# Fitting a nanobody to the strands and loops of NifZ

This site on the nitrogen fixation protein NifZ mixes nonpolar side chains, exposed backbone and charges of both signs. A binder has to cover the greasy parts while compensating every polar group from which it strips water.

The target sequence is: MTEGRFPKYRRGQRVKAAIDLINDGSFPNTEPDGIVLGAGATGEIVRVAIHTEADVPIYTVDFGVQLLIGCFEEEITVL

The starting nanobody is: EVQLVESGGGLVQAGGSLRLSCVASGINANLGFMAWYRQPPGNERDWVATILRSDLYYADSVKGRFTVSRDNAKNTLYLQMNSLEPEDTATYYCWDFVYQIWGQGTLVTVSS

All structures and binding outcomes here are computed predictions, not measurements. Numbering runs sequentially along each chain rather than by an antibody scheme.

At the start, the binder's CDR1 and CDR2 loops lie against target Ile58 and Phe72, CDR3 meets target Arg47 and Thr60, and the framework reaches target Asp24 and His51. Each trial mutates the working design, meaning the best so far, and is compared with it.

## Trial 1: Ala29

In the presence of phenylalanine in place of Ala29, predicted binding appears unaffected. This CDR1 alanine only grazes target Pro28, and the ring does little more beside target Ser26 and Pro28, apparently finding nowhere to bury itself. Ala29 stays.

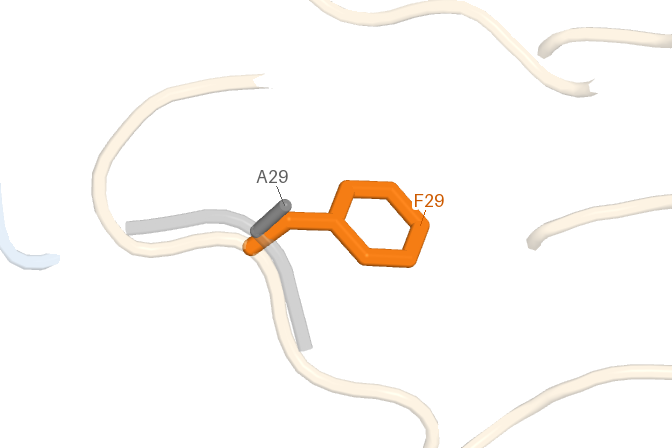
Phenylalanine (orange) in place of Ala29 (gray), with no target residue (blue in other close-ups) near enough to draw. Throughout, dashed lines are the polar contacts of just the one model drawn; the description keeps to bonds found in a majority of the models.

## Trial 2: Thr50 and Arg53

With glutamine in place of Thr50 and leucine in place of Arg53, predicted binding weakens sharply. In CDR2, Thr50 hydrogen-bonds to target His51, while Arg53 lies against target Asp24 and Phe72, bonds to the Gly70 backbone and pairs with Glu75. Leucine cannot supply those polar interactions, but the variant has no reliable pose and either mutation could be responsible. Both are dropped.

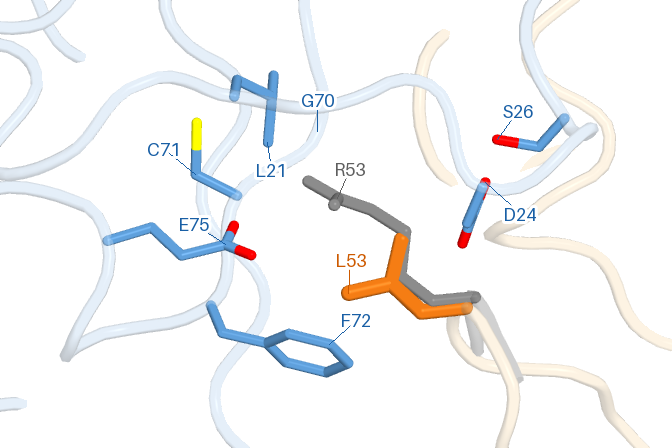
Leucine in place of Arg53, overlaid on the earlier pose near target Asp24, Phe72 and Glu75.

## Trial 3: Ser54

Carrying arginine in place of Ser54, the binder is predicted to bind better than the working design. The CDR2 serine hardly reaches target Asp24. Arginine rests against that residue, hydrogen-bonds to its backbone and forms a salt bridge with target Asp33, so its length and charge seem well matched to this acidic loop. Elsewhere, binder Gln100 gains a bond to the target's Val48 backbone. Arg54 is carried forward.

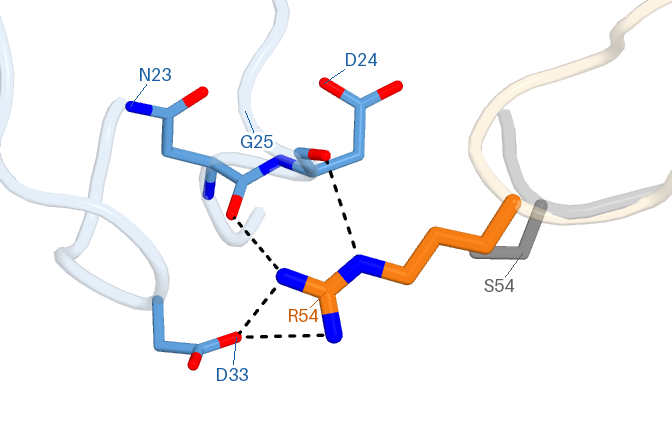
Arginine in place of Ser54, with target Asn23, Asp24 and Asp33.

## Trial 4: Arg53 and Val98

The model suggests that lysine in place of Arg53 and arginine in place of Val98 leave affinity about where it was. Lysine preserves the salt bridge to target Glu75 but loses the bond to the Gly70 backbone. In CDR3, Arg98 adds backbone-mediated hydrogen bonds with target Arg47 and Leu68. The separate effects are unresolved, and neither mutation is kept.

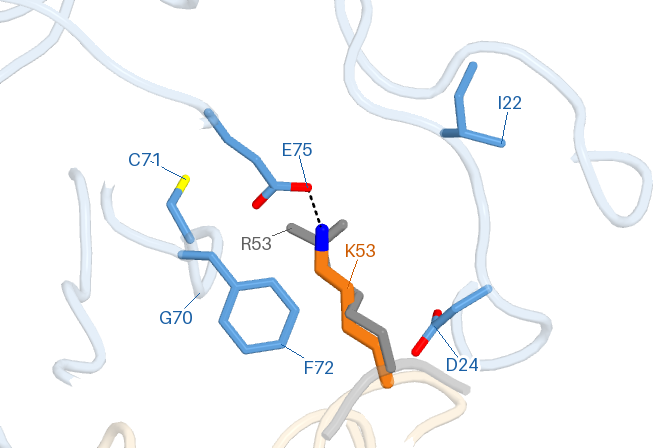
Lysine in place of Arg53, with target Asp24, Gly70, Phe72 and Glu75.

## Trial 5: Gly32 and Arg54

Glutamine in place of Gly32, together with isoleucine in place of Arg54, weakens predicted binding. Gln32 gives CDR1 a contact with target Phe27, but Ile54 gives up both the salt bridge to target Asp33 and the bond to the Asp24 backbone. That loss is a plausible cause, though it is not isolated. The working design stands.

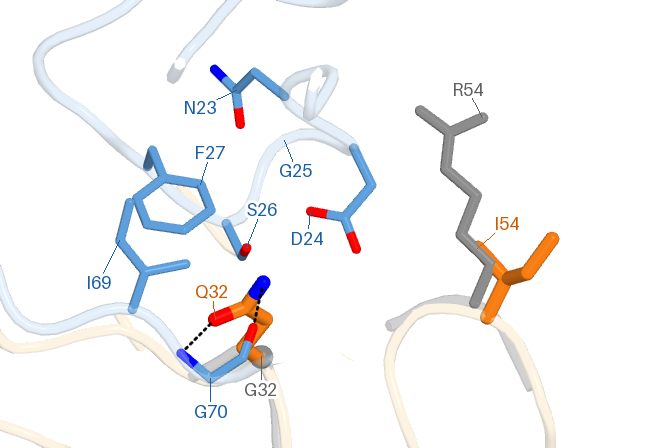
Glutamine in place of Gly32 and isoleucine in place of Arg54, with target Asp24 and Phe27.

## Trial 6: Gly32 and Phe33

In the presence of aspartate in place of Gly32 and serine in place of Phe33, modelled binding appears greatly diminished. Phe33 of CDR1 ordinarily covers target Ile58, Gly70, Cys71 and Phe72, whereas the variant cannot be placed with confidence. Serine may leave that patch uncovered, and aspartate may be repelled by target Asp24. Neither is retained.

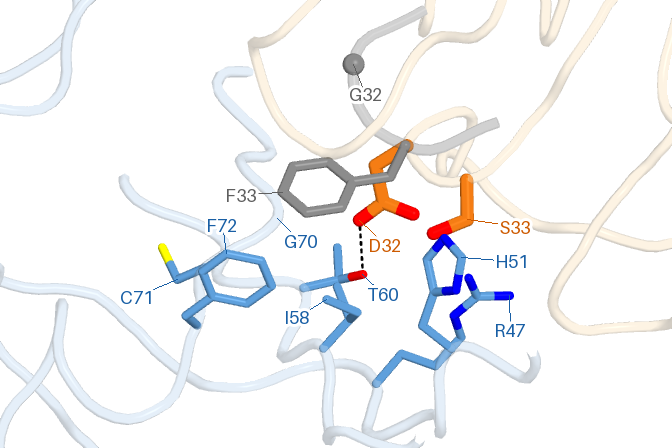
Serine in place of Phe33 and aspartate in place of Gly32, with target Ile58, Cys71 and Phe72.

## Trial 7: Val98

With arginine in place of Val98, this time alone, predicted binding weakens. The arginine repeats its bonds from trial 4 and exchanges valine's packing against target Thr60 for Gly70. Meanwhile binder Asn30, Phe33 and Leu52 lose touch with target Phe27, Cys71 and His51, respectively. The local gain may therefore come at the expense of the wider fit. Val98 stays.

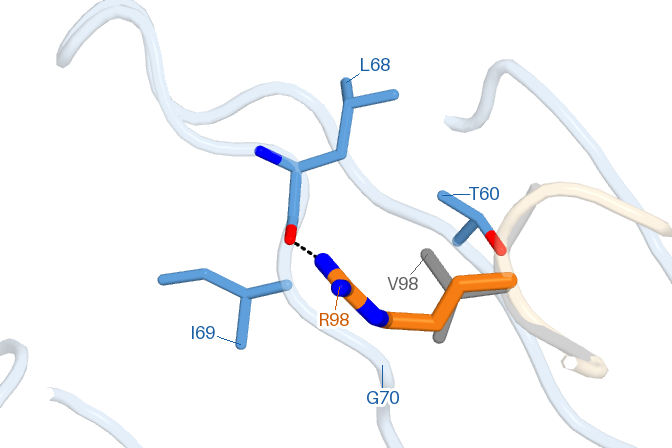
Arginine in place of Val98, with target Thr60, Leu68 and Gly70.

## Trial 8: Gly32 and Arg54

Carrying tyrosine in place of Gly32 and alanine in place of Arg54, the binder falls behind the working design in predicted binding. Tyr32 hydrogen-bonds to target Asp24 and leans on Phe27, while Ala54 makes no lasting contact. As in trial 5, new contacts at position 32 seem unable to repay the lost bridge to target Asp33. The pair is discarded.

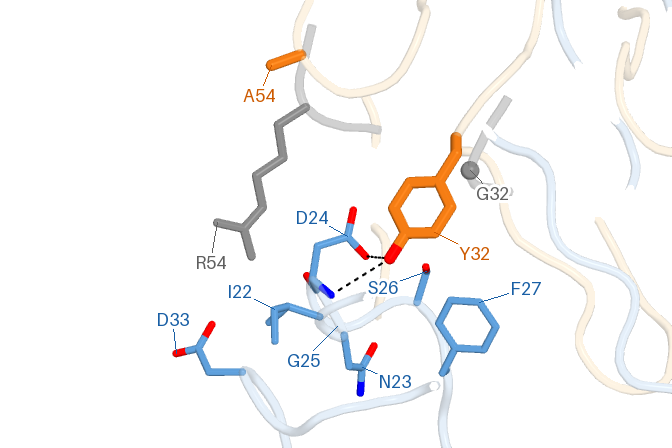
Tyrosine in place of Gly32 and alanine in place of Arg54, with target Asp24, Phe27 and Asp33.

## Trial 9: Asn30 and Arg54

The model suggests that tyrosine in place of Asn30 and phenylalanine in place of Arg54 leave affinity lower than before. Tyr30 maintains the CDR1 packing against target Ser26 and Phe27 and adds a bond to the Gly70 backbone. Phe54 still touches target Asp24 but loses arginine's polar interactions, hinting that bulk alone is insufficient there. Neither mutation is kept.

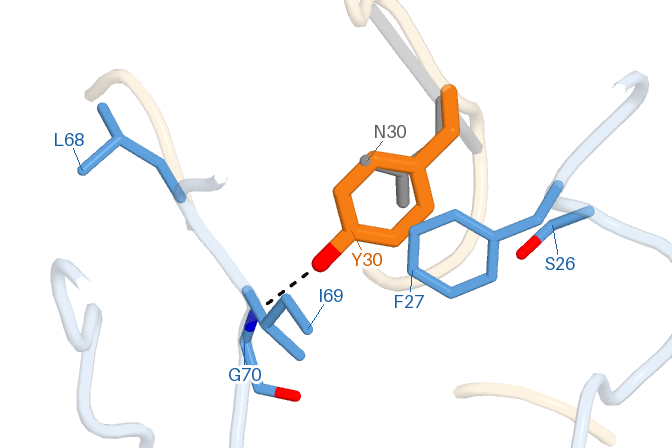
Tyrosine in place of Asn30, with target Ser26, Phe27 and Gly70.

## Trial 10: Asn28 and Phe33

Serine in place of Asn28, together with leucine in place of Phe33, has no clear effect on predicted binding. Ser28 loses the CDR1 hydrogen bond to the target's Gln66 backbone. Leu33 holds target Gly70 and Phe72 but no longer reaches Ile58 or Cys71. A smaller hydrophobic residue seems adequate in this pairing, though the working design is unchanged.

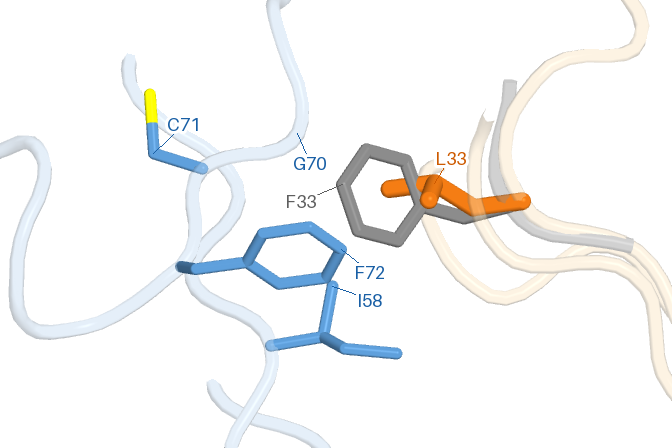
Leucine in place of Phe33, with target Ile58, Gly70, Cys71 and Phe72.

## Trial 11: Arg53

In the presence of histidine in place of Arg53, computed binding appears diminished. Histidine stays against target Asp24 and Phe72, even hydrogen-bonding to Asp24, but loses the links to Gly70 and Glu75. It is shorter than arginine or lysine and mostly neutral, so the missing salt bridge is a likely explanation. Arg53 stays.

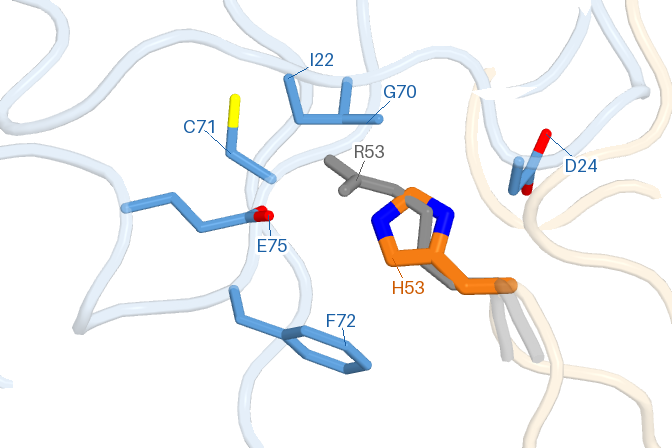
Histidine in place of Arg53, with target Asp24, Phe72 and Glu75.

## Trial 12: Asn28

With glutamine in place of Asn28, predicted binding holds steady. The amide sits one methylene farther out and still bonds to the backbone of target Gln66, so the chemistry hardly changes. The mutation is not adopted.

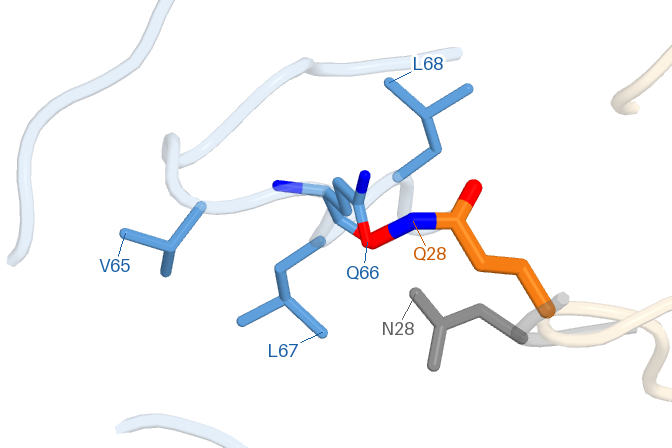
Glutamine in place of Asn28, with target Gln66, Leu67 and Leu68.

## Trial 13: Asp55

Carrying glutamate in place of Asp55, the binder is essentially unchanged in predicted binding. This CDR2 aspartate only brushes target Phe72, and glutamate finds no stable partner, consistent with a peripheral position. Asp55 stays.

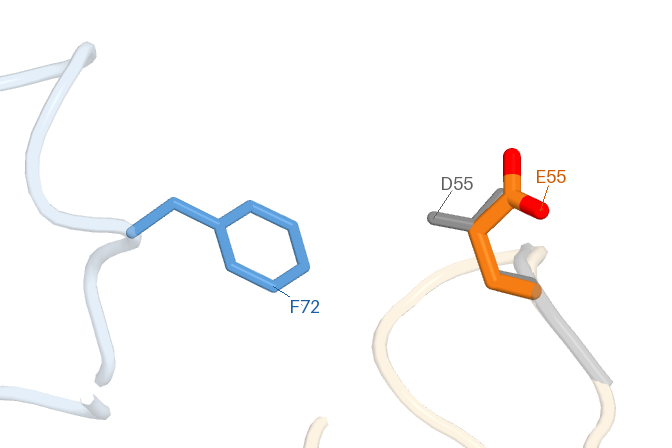
Glutamate in place of Asp55, with target Phe72.

## Trial 14: Asn28

The model suggests that threonine in place of Asn28 leaves affinity roughly where it was. Like serine, threonine forfeits the bond to the target's Gln66 backbone. That bond evidently contributes little, perhaps because water substitutes readily. Threonine is not kept.

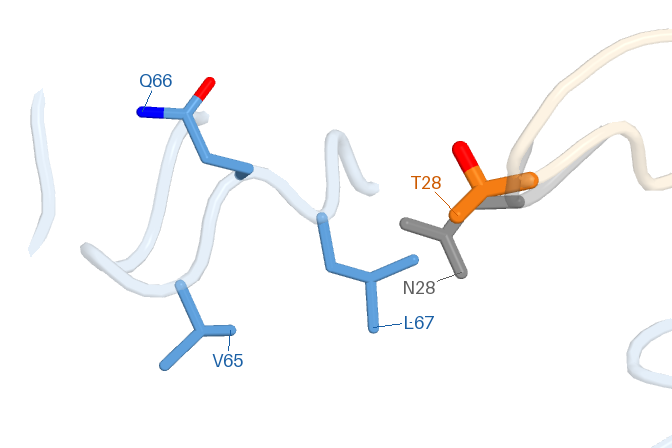
Threonine in place of Asn28, with target Val65, Gln66 and Leu67.

## Trial 15: Asn28 and Tyr57

Glutamine in place of Asn28, together with leucine in place of Tyr57, improves predicted binding. Gln28 keeps the backbone bond to target Gln66 and now also rests against that residue. In CDR2, Leu57 largely surrenders tyrosine's contact with target Ala54, and Leu52 parts from target Val56 and Ile58.

Since Gln28 alone is neutral, the benefit presumably comes from Leu57 or the combination, but the contacts do not explain it well. Both mutations enter the working design.

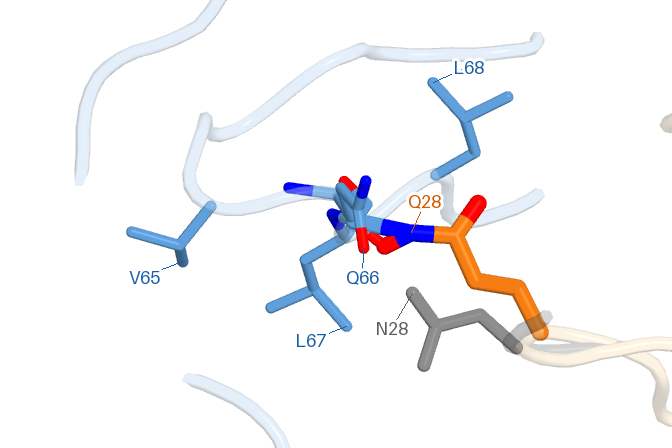
Glutamine in place of Asn28, with target Val65, Gln66, Leu67 and Leu68.

## Trial 16: Val98 and Tyr99

In the presence of arginine in place of Val98 and asparagine in place of Tyr99, predicted binding appears enhanced. Arg98 again makes backbone-mediated bonds with target Arg47, Thr60 and Leu68. Asn99 trades tyrosine's packing against target Leu68 for a hydrogen bond to target Arg47, while binder Gln28 now lies against Leu68 and bonds to its backbone.

Arg98 alone is unfavorable in trial 7, so context matters. Removing the neighboring ring may let CDR3 and CDR1 settle together, although the mutations from trial 15 could also contribute. Both Arg98 and Asn99 are carried forward.

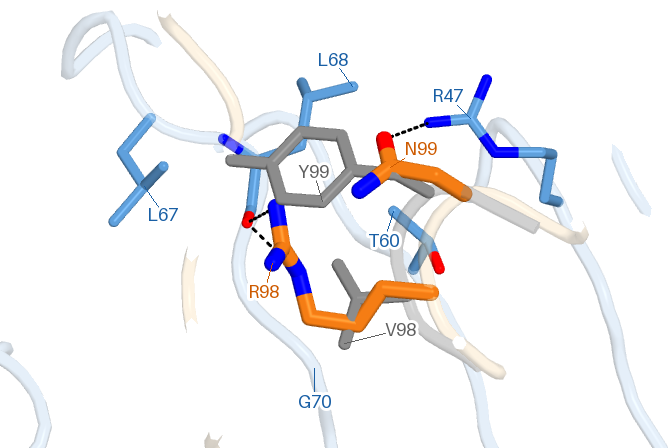
Arginine in place of Val98 and asparagine in place of Tyr99, with target Arg47, Thr60 and Leu68.

## Trial 17: Leu52

With lysine in place of Leu52, predicted binding weakens drastically. The CDR2 leucine sits against target Phe72, and no dependable pose emerges for lysine. The likely cost is that of pulling a charged amine out of water onto a nonpolar surface. Leu52 stays.

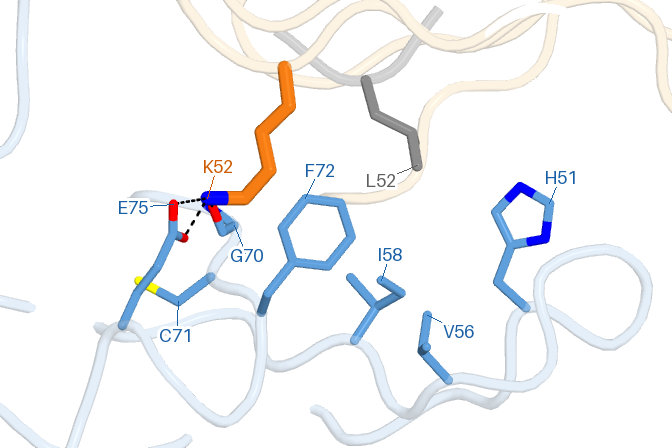
Lysine in place of Leu52, with target Val56, Ile58 and Phe72.

## Trial 18: Arg98 and Asn99

Carrying lysine in place of Arg98 and valine in place of Asn99, the binder is predicted to bind far worse than the working design. Lys98 retains the backbone bond with target Thr60 but loses those with Arg47 and Leu68, and Val99 cannot replace asparagine's bond to target Arg47. Charge is conserved, which implicates the hydrogen-bond network without singling out either mutation. Both are rejected.

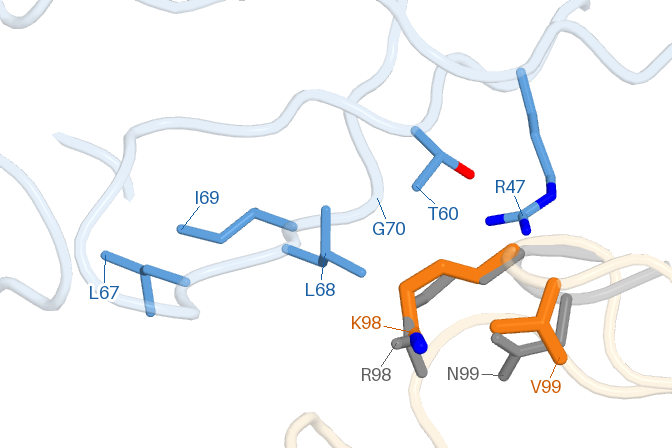
Lysine in place of Arg98 and valine in place of Asn99, with target Arg47, Thr60 and Leu68.

## Trial 19: Phe97

Arginine in place of Phe97 greatly weakens predicted binding. This CDR3 ring lies across target Ala49, His51 and Ile58, and the variant has no trustworthy placement. These strands probably favor a flat, nonpolar partner and offer little compensation for a buried charge. Phe97 stays.

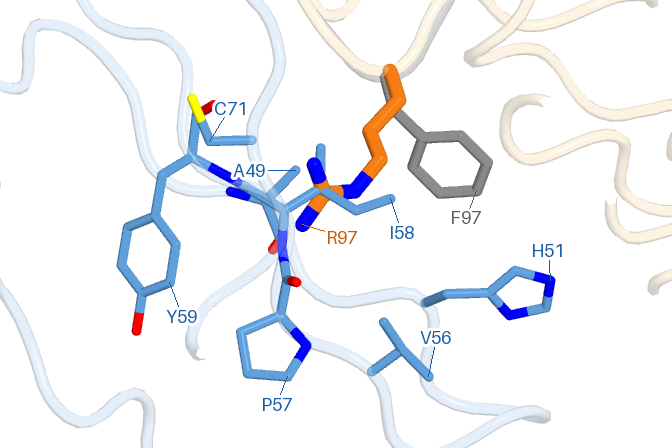
Arginine in place of Phe97, overlaid on the earlier pose near target Ala49, His51 and Ile58.

## The resulting design

The best design is that of trial 16, which combines Gln28, Arg54, Leu57, Arg98 and Asn99. It is predicted to bind far better than the starting nanobody, with a confidently modelled interface.

Its sequence is: EVQLVESGGGLVQAGGSLRLSCVASGIQANLGFMAWYRQPPGNERDWVATILRRDLLYADSVKGRFTVSRDNAKNTLYLQMNSLEPEDTATYYCWDFRNQIWGQGTLVTVSS

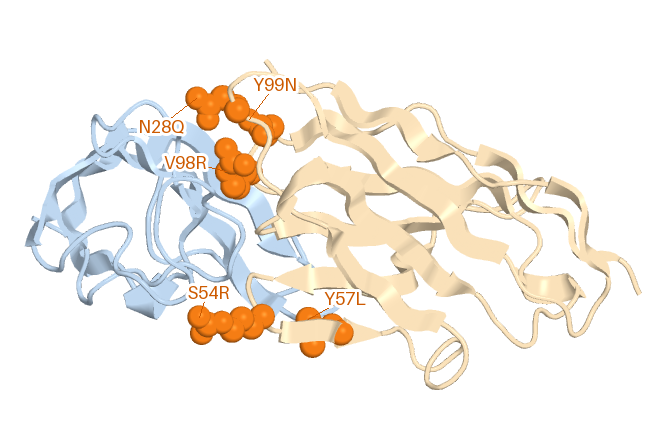
The final complex, with the target pale blue, the binder pale orange and side chains that differ from the start as orange spheres.

## What NifZ wants from a binder

The predictions favor a nonpolar center, with binder Phe33, Leu52 and Phe97 covering the surface around target Ile58 and Phe72. Beside it they favor long, positive side chains, Arg53 reaching target Glu75 and Arg54 reaching target Asp33. In CDR3 they favor Arg98 with Asn99, hydrogen-bonded to target Arg47, Thr60 and Leu68, in a binder already carrying Gln28 and Leu57.

They argue against positive charge at binder positions 52 and 97, against losing it at 53 or 54, and against combining an acid at 32 with a small polar residue at 33. The substitutions tried at peripheral positions 29 and 55 change little, and extra hydrogen bonds at one position are best judged alongside what happens to the rest of the interface.